# Designing a minibinder for a GNAT family acetyltransferase

The target is a GNAT family acetyltransferase from Acaryochloridaceae.

Target sequence: MQRTYEELYPGHDYQHLRAVIDQYWSTDTPYWLVTPEHNAHEFLACLWLGTAVDQVTGDAYTHIFILYVDPEYRQQGLGTALLQKAEDWAAQQGDQQVGLQVFTNAHPALSLYEKLGYQPKAHLLVKPIQTQ

Starting binder sequence: SMNFIFFIVFKEGDKLVIIVSSSSVPGVLEIELSLKEVEELKKLSKEEIKKFLKKYIEKNAPKDSIYNKLAQMAADDDDILEDLAIIIKNWGN

Structure prediction before any mutation:
Amino acid sequence: MQRTYEELYPGHDYQHLRAVIDQYWSTDTPYWLVTPEHNAHEFLACLWLGTAVDQVTGDAYTHIFILYVDPEYRQQGLGTALLQKAEDWAAQQGDQQVGLQVFTNAHPALSLYEKLGYQPKAHLLVKPIQTQ
Amino acid sequence: SMNFIFFIVFKEGDKLVIIVSSSSVPGVLEIELSLKEVEELKKLSKEEIKKFLKKYIEKNAPKDSIYNKLAQMAADDDDILEDLAIIIKNWGN
Repeated sequence: MQRTYEELYPGHDYQHLRAVIDQYWSTDTPYWLVTPEHNAHEFLACLWLGTAVDQVTGDAYTHIFILYVDPEYRQQGLGTALLQKAEDWAAQQGDQQVGLQVFTNAHPALSLYEKLGYQPKAHLLVKPIQTQ
Repeated sequence: SMNFIFFIVFKEGDKLVIIVSSSSVPGVLEIELSLKEVEELKKLSKEEIKKFLKKYIEKNAPKDSIYNKLAQMAADDDDILEDLAIIIKNWGN
């Protein structure tokens, strides 16, 4: 099976996925975990949602804090399936939009999001501070 | 193509809700536990939690329903039961 956009990293390697999950394993935010149907002792993908506020309108919307798929399990439609689950959740909450942040060098993820109707809305800018 | 199990985990009021679905098997499994039940379960071993979950699923899901094969599968699937136990044990940390 040929690589899909999901085969390429979604722009950032979540080397500490377990630690991130443990930090945000909050009782107030929904998340999805995915295992293979066989040998299901390790979670290989996750989706973590929350509520954000549109800074222009003041409206609440669903925000994707984490969408991660283990590289060995990409090209199987998991990213698309998890995005669909996020959109379904947003609709159930009455939200008018779903938002996310993606790194600018995450070309496969950027291509997937564009195909699924996501559009750029804002820029996150950073400046390194020299410490020596 | 591989098949996957999806676990949706969230709090609804004073309950932990876990919804299990599959890419290959129709139906959903919904587990609703009070916060008190969760705290009691977290004191148990993983194997004790799995035994509780098996009984829970068998009691609360139609065993012979052709419309909910996932619940039937989950009650007899040690890997799904173990994943559910892990979710419960780590919830709220």

Every structure and binding effect described here is computed, not measured.

## The rim of the interface

Problem: The first step makes three binder mutations: M to N at position 2, K to Q at position 11 and D to A at position 83. M2 rests on target Y73, K11 on target T27, and D83 on target A40 and F43. What happens?

Solution: The set is predicted to be neutral, so the start remains the running best. N2 hydrogen-bonds to target Q76, while Q11 and A83 keep target T27 and F43, respectively. Small gains and losses may cancel.

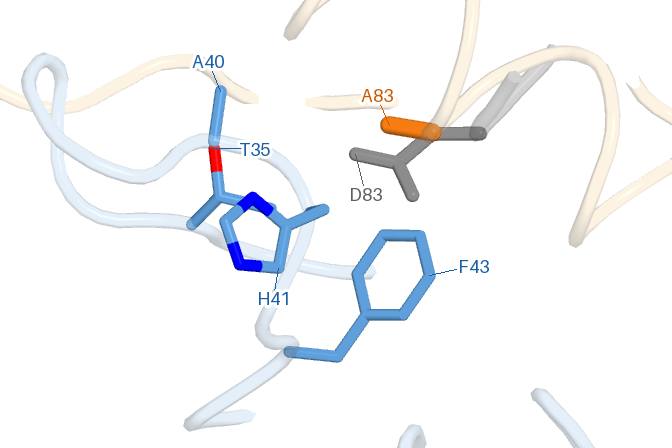
D to A at position 83, with the old side chain gray, the new one orange, and target A40, H41 and F43 blue. Each close-up shows one of several predicted models, with close polar atoms joined by dashes; the discussion ignores those that don't recur across predictions.

Problem: Binder loop residue D77 has no steady partner on the target. What does D to R at position 77 do?

Solution: It is predicted to be beneficial and joins the running best. R77 hydrogen-bonds to the backbone of target E37, and binder S22 and D79 gain hydrogen bonds to the same loop. A long, positive side chain probably suits this acidic neighbor better.

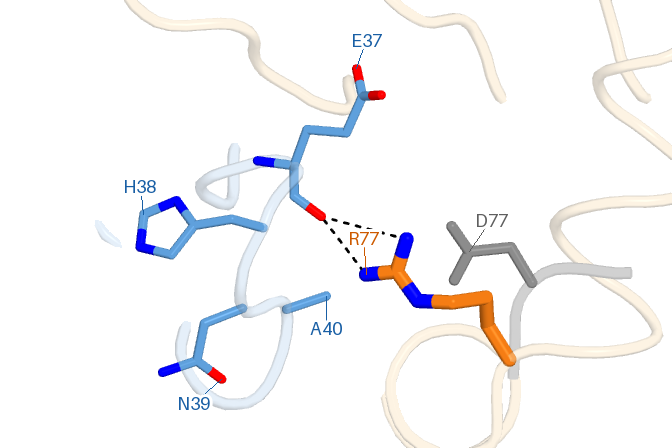
D to R at position 77, beside target E37 through A40.

Problem: Binder I8 lies against target W32, N90 grazes target D22 and W25, and W91 also grazes W25. What follows from I to L at position 8, N to K at position 90 and W to Y at position 91?

Solution: Predicted to be strongly beneficial, the trio is carried forward. L8 stays on target W32, K90 forms a salt bridge with target D22, and binder I86, I87 and K90 settle against target W25. Y91 makes only glancing contact. Better packing may contribute, but this step isolates no single mutation.

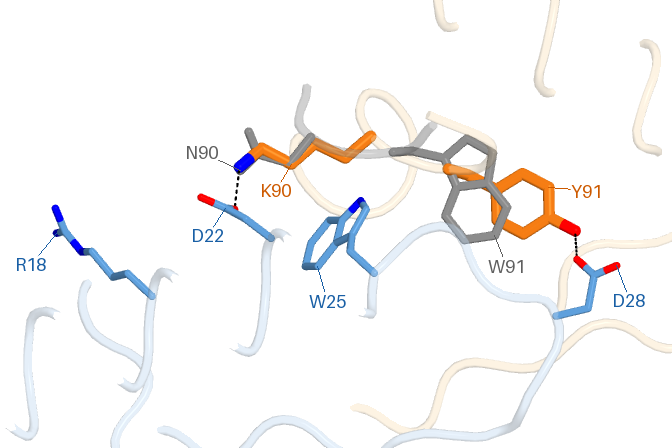
N to K at position 90 and W to Y at position 91, near target D22, W25 and D28.

## The paired strand and its flanks

Problem: The binder's first strand pairs with a target strand, placing F4 among target V34, L44 and L78. How does F to R at position 4 fare?

Solution: The mutation is predicted to be strongly deleterious and is dropped. No reliable bound arrangement emerges, probably because this hydrophobic patch cannot compensate for burying a charge.

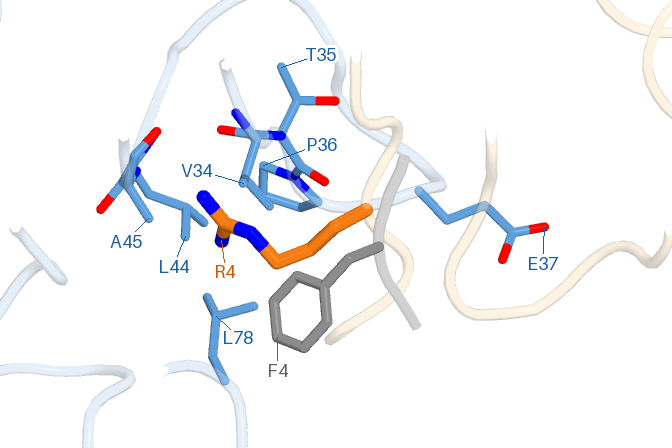
F to R at position 4, overlaid on the earlier pose, with target V34, L44 and L78.

Problem: Binder S21 brushes target K85, K90 engages target D22 and W25, and Y91 skims target W25 and D28. What about S to E at position 21, K to N at position 90 and Y to W at position 91?

Solution: The effect is predicted to be neutral, and the running best stands. The salt bridge to target D22 goes, E21 makes one with target K85, and W91 meets target T27. Either these exchanges balance, or L8 supplies much of the earlier gain.

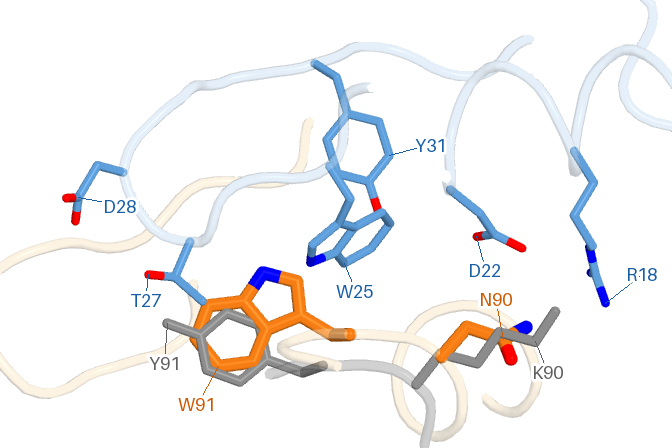
K to N at position 90 and Y to W at position 91, near target D22, W25 and T27.

Problem: From a binder loop, S24 hydrogen-bonds to target E37. What is the effect of S to P at position 24?

Solution: It is predicted to be deleterious, so serine stays. P24 hardly reaches target E37. Proline lacks a hydrogen-bond donor and restricts the backbone, and either could matter.

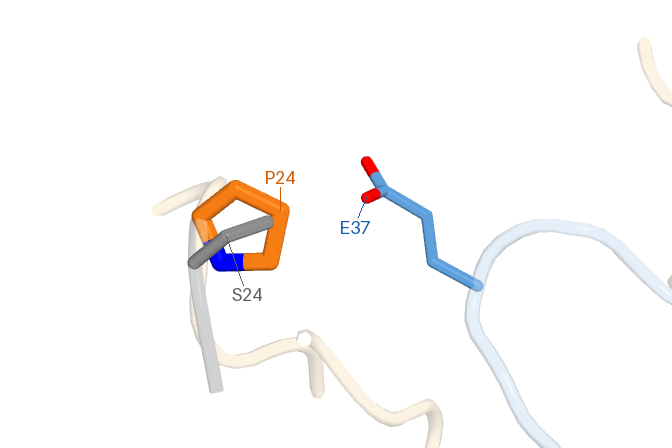
S to P at position 24, next to target E37.

Problem: In the binder's fourth helix, I87 leans on target W25 and L33. What comes of I to W at position 87?

Solution: This swap is predicted to be neutral and is not kept. W87 contacts target L33 and F43, but binder F7 and D83 lose F43. The larger ring seems merely to redistribute the packing.

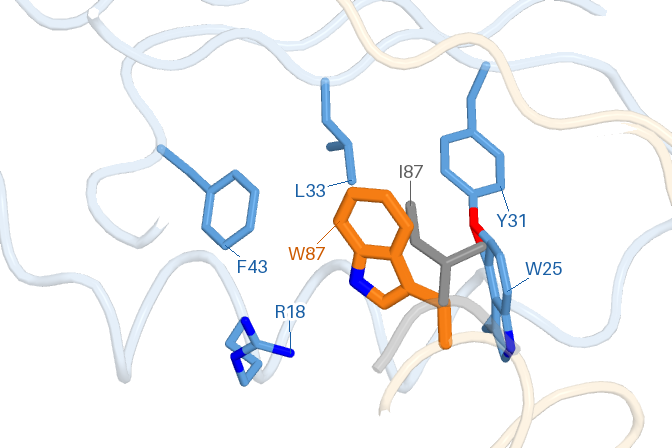
I to W at position 87, among target W25, L33 and F43.

Problem: Binder M2 touches target H38 and Y73, F4 sits on target V34, L44 and L78, and V9 pairs with target Y31. What happens with M to Y at position 2, F to H at position 4 and V to Y at position 9?

Solution: Together they are predicted to be strongly deleterious and are discarded. The binder cannot be placed with confidence. Polar histidine in the hydrophobic patch is a plausible cause, though either tyrosine could contribute.

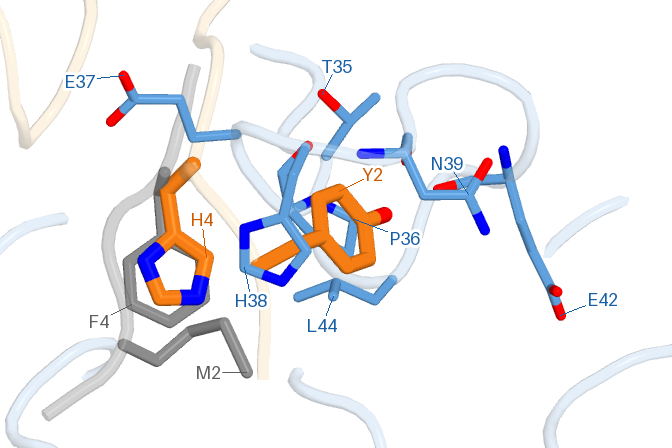
F to H at position 4 and M to Y at position 2, overlaid on the earlier pose near target P36, H38 and L44.

Problem: What if only the loop residue against target H38 and Y73 changes, through M to Q at position 2?

Solution: The change is predicted to be neutral, and methionine remains. Q2 still lies on target Y73, suggesting that a flexible polar side chain can serve here too.

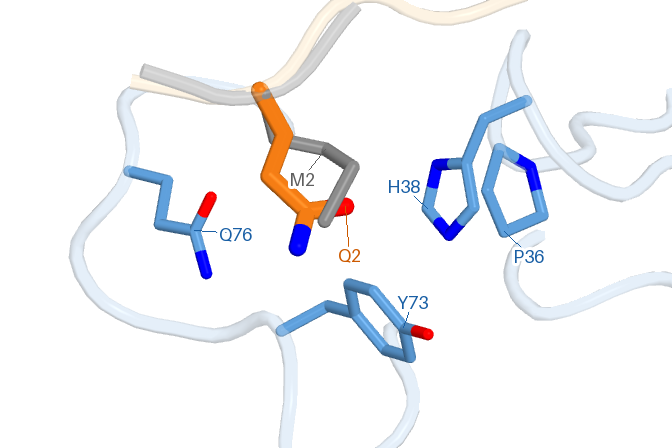
M to Q at position 2, near target H38, Y73 and Q76.

Problem: Binder I5 pairs with target T35 and touches target E37, S24 hydrogen-bonds to that glutamate, and I87 contacts target W25 and L33. How do I to V at position 5, S to T at position 24 and I to Q at position 87 fare?

Solution: The combination is predicted to be strongly deleterious and is set aside. V5 keeps its backbone bond but loses target E37, T24 loses the hydrogen bond, and Q87 moves to target Y31. A looser hold on target E37 may be responsible, although the mutations are not separated.

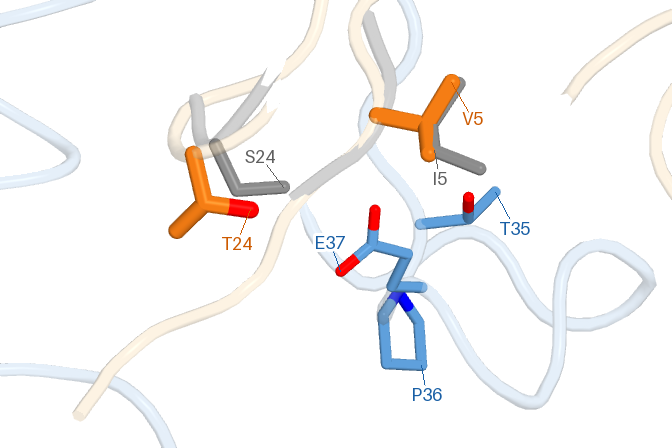
I to V at position 5 and S to T at position 24, beside target T35, P36 and E37.

## Where the strand and helix meet the target

Problem: Binder F7 makes a backbone hydrogen bond with target L33 and covers both it and target F43. What does F to L at position 7 do?

Solution: Leucine is predicted to be neutral, leaving the running best unchanged. L7 retains the backbone bond and the contact with target F43, so an aromatic ring appears optional.

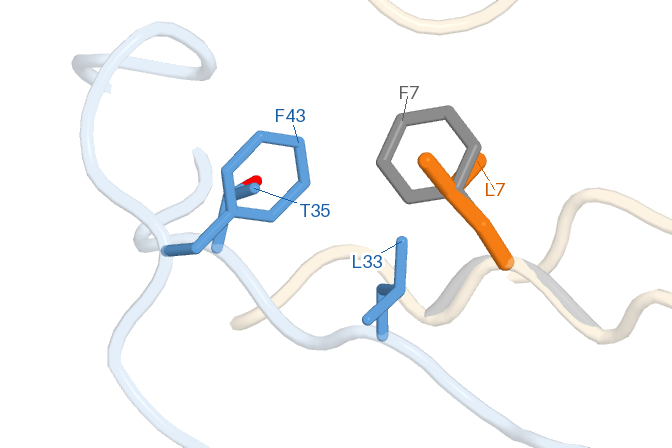
F to L at position 7, with target L33, T35 and F43.

Problem: Binder F4 occupies the patch around target V34, while R77 and D79 hydrogen-bond to the backbones of target E37 and A40. What follows from F to K at position 4, R to L at position 77 and D to T at position 79?

Solution: This step is predicted to be strongly deleterious, and nothing is kept. There is no trustworthy pose, as with the other F4 replacements. That pattern points to the lost phenylalanine, though the other two mutations may add to the cost.

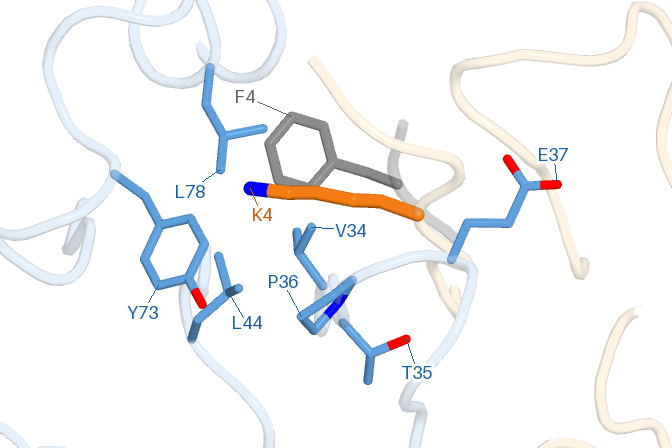
F to K at position 4, overlaid on the earlier pose, with target V34, L44 and L78.

Problem: Binder I87 sits against target W25 and L33. What about I to L at position 87?

Solution: The result is predicted to be neutral, so isoleucine stays. L87 rests on target Y31 instead. This surface apparently accepts hydrophobic side chains of several shapes.

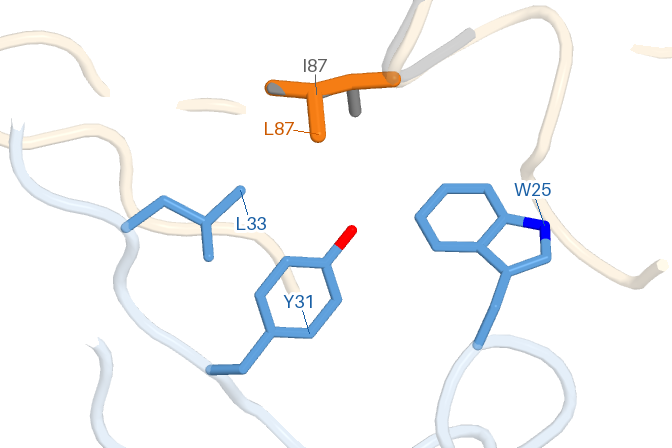
I to L at position 87, among target W25, Y31 and L33.

Problem: Binder L8 touches target W32, V9 pairs with target Y31, and M73 in the third helix grazes target E37. What comes of L to E at position 8, V to I at position 9 and M to Y at position 73?

Solution: The three are predicted to be deleterious as a group and are dropped. I9 adds contacts with target W25 and L33, and Y73 hydrogen-bonds to target E37. The charge of E8 against target W32, or packing lost elsewhere, may outweigh those additions.

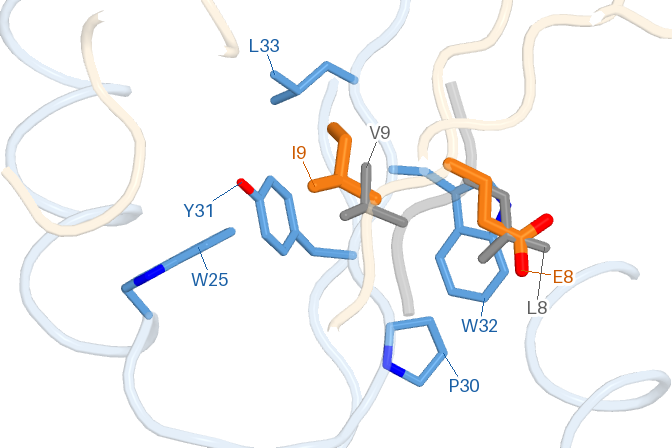
V to I at position 9 and L to E at position 8, near target W25, Y31, W32 and L33.

Problem: Binder D83 contacts target A40 and F43, K90 engages target D22 and W25, and Y91 skims target W25 and D28. What happens with D to A at position 83, K to N at position 90 and Y to W at position 91?

Solution: The variant is predicted to be beneficial and becomes the running best. A83 keeps target F43, N90 makes a backbone hydrogen bond to target T4, and W91 lies on target T27. Removing a charge beside target F43 may help. However, each mutation also appears in an earlier neutral step, so the benefit seems to depend on context.

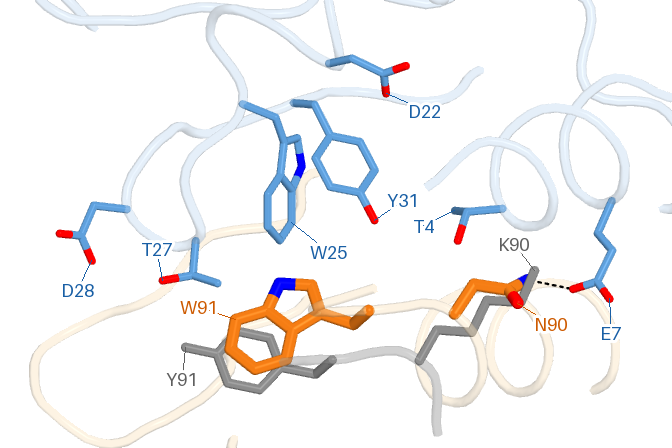
K to N at position 90 and Y to W at position 91, with target T4, D22, W25 and T27.

## The hydrophobic patch and the target loop

Problem: Binder F6 nestles among target V34, L78, L82 and K85, S24 hydrogen-bonds to target E37, and G92 brushes target W25 and T27. What about F to W at position 6, S to Y at position 24 and G to W at position 92?

Solution: These mutations are predicted to be deleterious together and are not adopted. W6 adds target A81, Y24 bonds to the backbone of target E37, and W92 reaches target M1 and W25. Binder F10 loses target W89, but the contacts do not clearly explain the result.

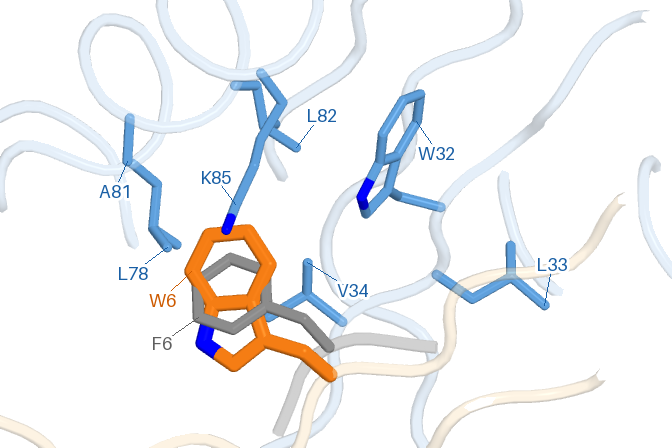
F to W at position 6, among target V34, L78, A81, L82 and K85.

Problem: Binder F6 covers target V34, L78, L82 and K85, D79 holds target A40 and H41, and I80 just reaches target A40. How do F to R at position 6, D to V at position 79 and I to M at position 80 fare?

Solution: Predicted to be strongly deleterious, the set is discarded. The binder shifts, with V79 reaching target Y14 and M80 meeting target L33. R6 keeps only target V34, so lost hydrophobic packing on the target helix is a likely contributor.

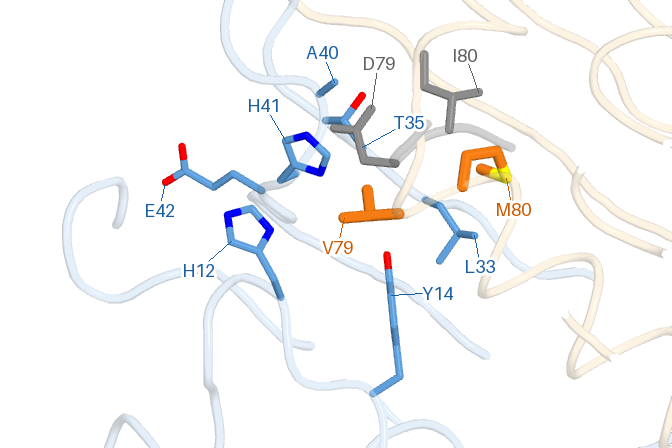
D to V at position 79 and I to M at position 80, with the old binder overlaid on the new pose near target Y14, L33 and A40.

Problem: Binder I5 runs along target T35 and E37, I80 grazes target A40, and I87 touches target L33. What follows from I to S at position 5, I to F at position 80 and I to F at position 87?

Solution: The step is predicted to be strongly deleterious, and the running best holds. No dependable complex emerges, so the cause is uncertain. Serine may destabilize the paired strand, or the new rings may crowd the helix.

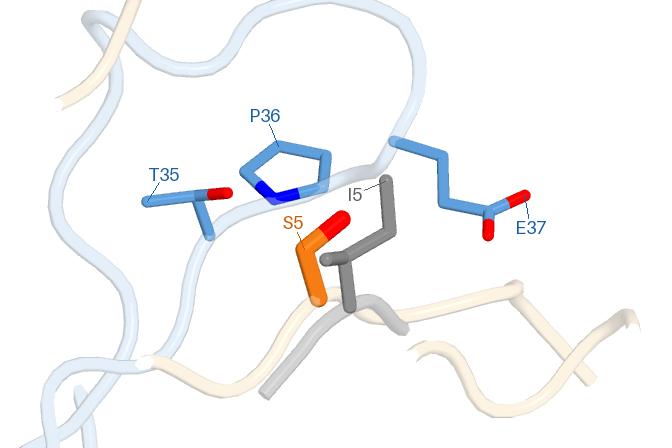
I to S at position 5, beside target T35, P36 and E37.

## The whole interface

The overall best design carries I to L at position 8, D to R at position 77 and D to A at position 83. Relative to the start, this combination is predicted to be strongly beneficial.

Final binder sequence: SMNFIFFLVFKEGDKLVIIVSSSSVPGVLEIELSLKEVEELKKLSKEEIKKFLKKYIEKNAPKDSIYNKLAQMAADRDDILEALAIIIKNWGN

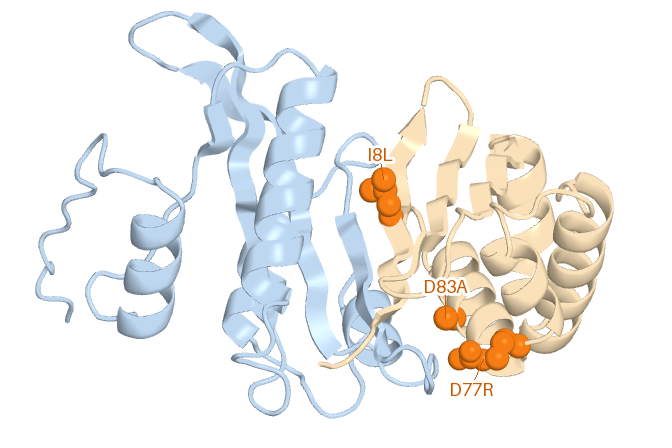
The final complex, with the target pale blue, the binder pale orange, and side chains that differ from the start as orange spheres.

The predictions favor a binder whose positions 3, 5, 7 and 9 pair backbone to backbone with target E37, T35, L33 and Y31. Phenylalanines at positions 4 and 6 cover the hydrophobic patch around target V34 and L78, and leucine at position 8 lies on target W32.

At the target loop from E37 to F43, the favored design supplies hydrogen bonds from binder S24, R77 and D79, with nonpolar contacts from I5 and the small A83. There is more freedom elsewhere: position 2 accepts polar side chains, positions 7 and 87 accept other hydrophobic ones, and a salt bridge from position 90 appears dispensable.

The predictions argue most clearly against a charge at position 4 and against proline in place of S24. With less certainty, because the mutations come in groups, they also disfavor charges at positions 6 and 8, a smaller side chain at position 5, and adding several bulky rings at once.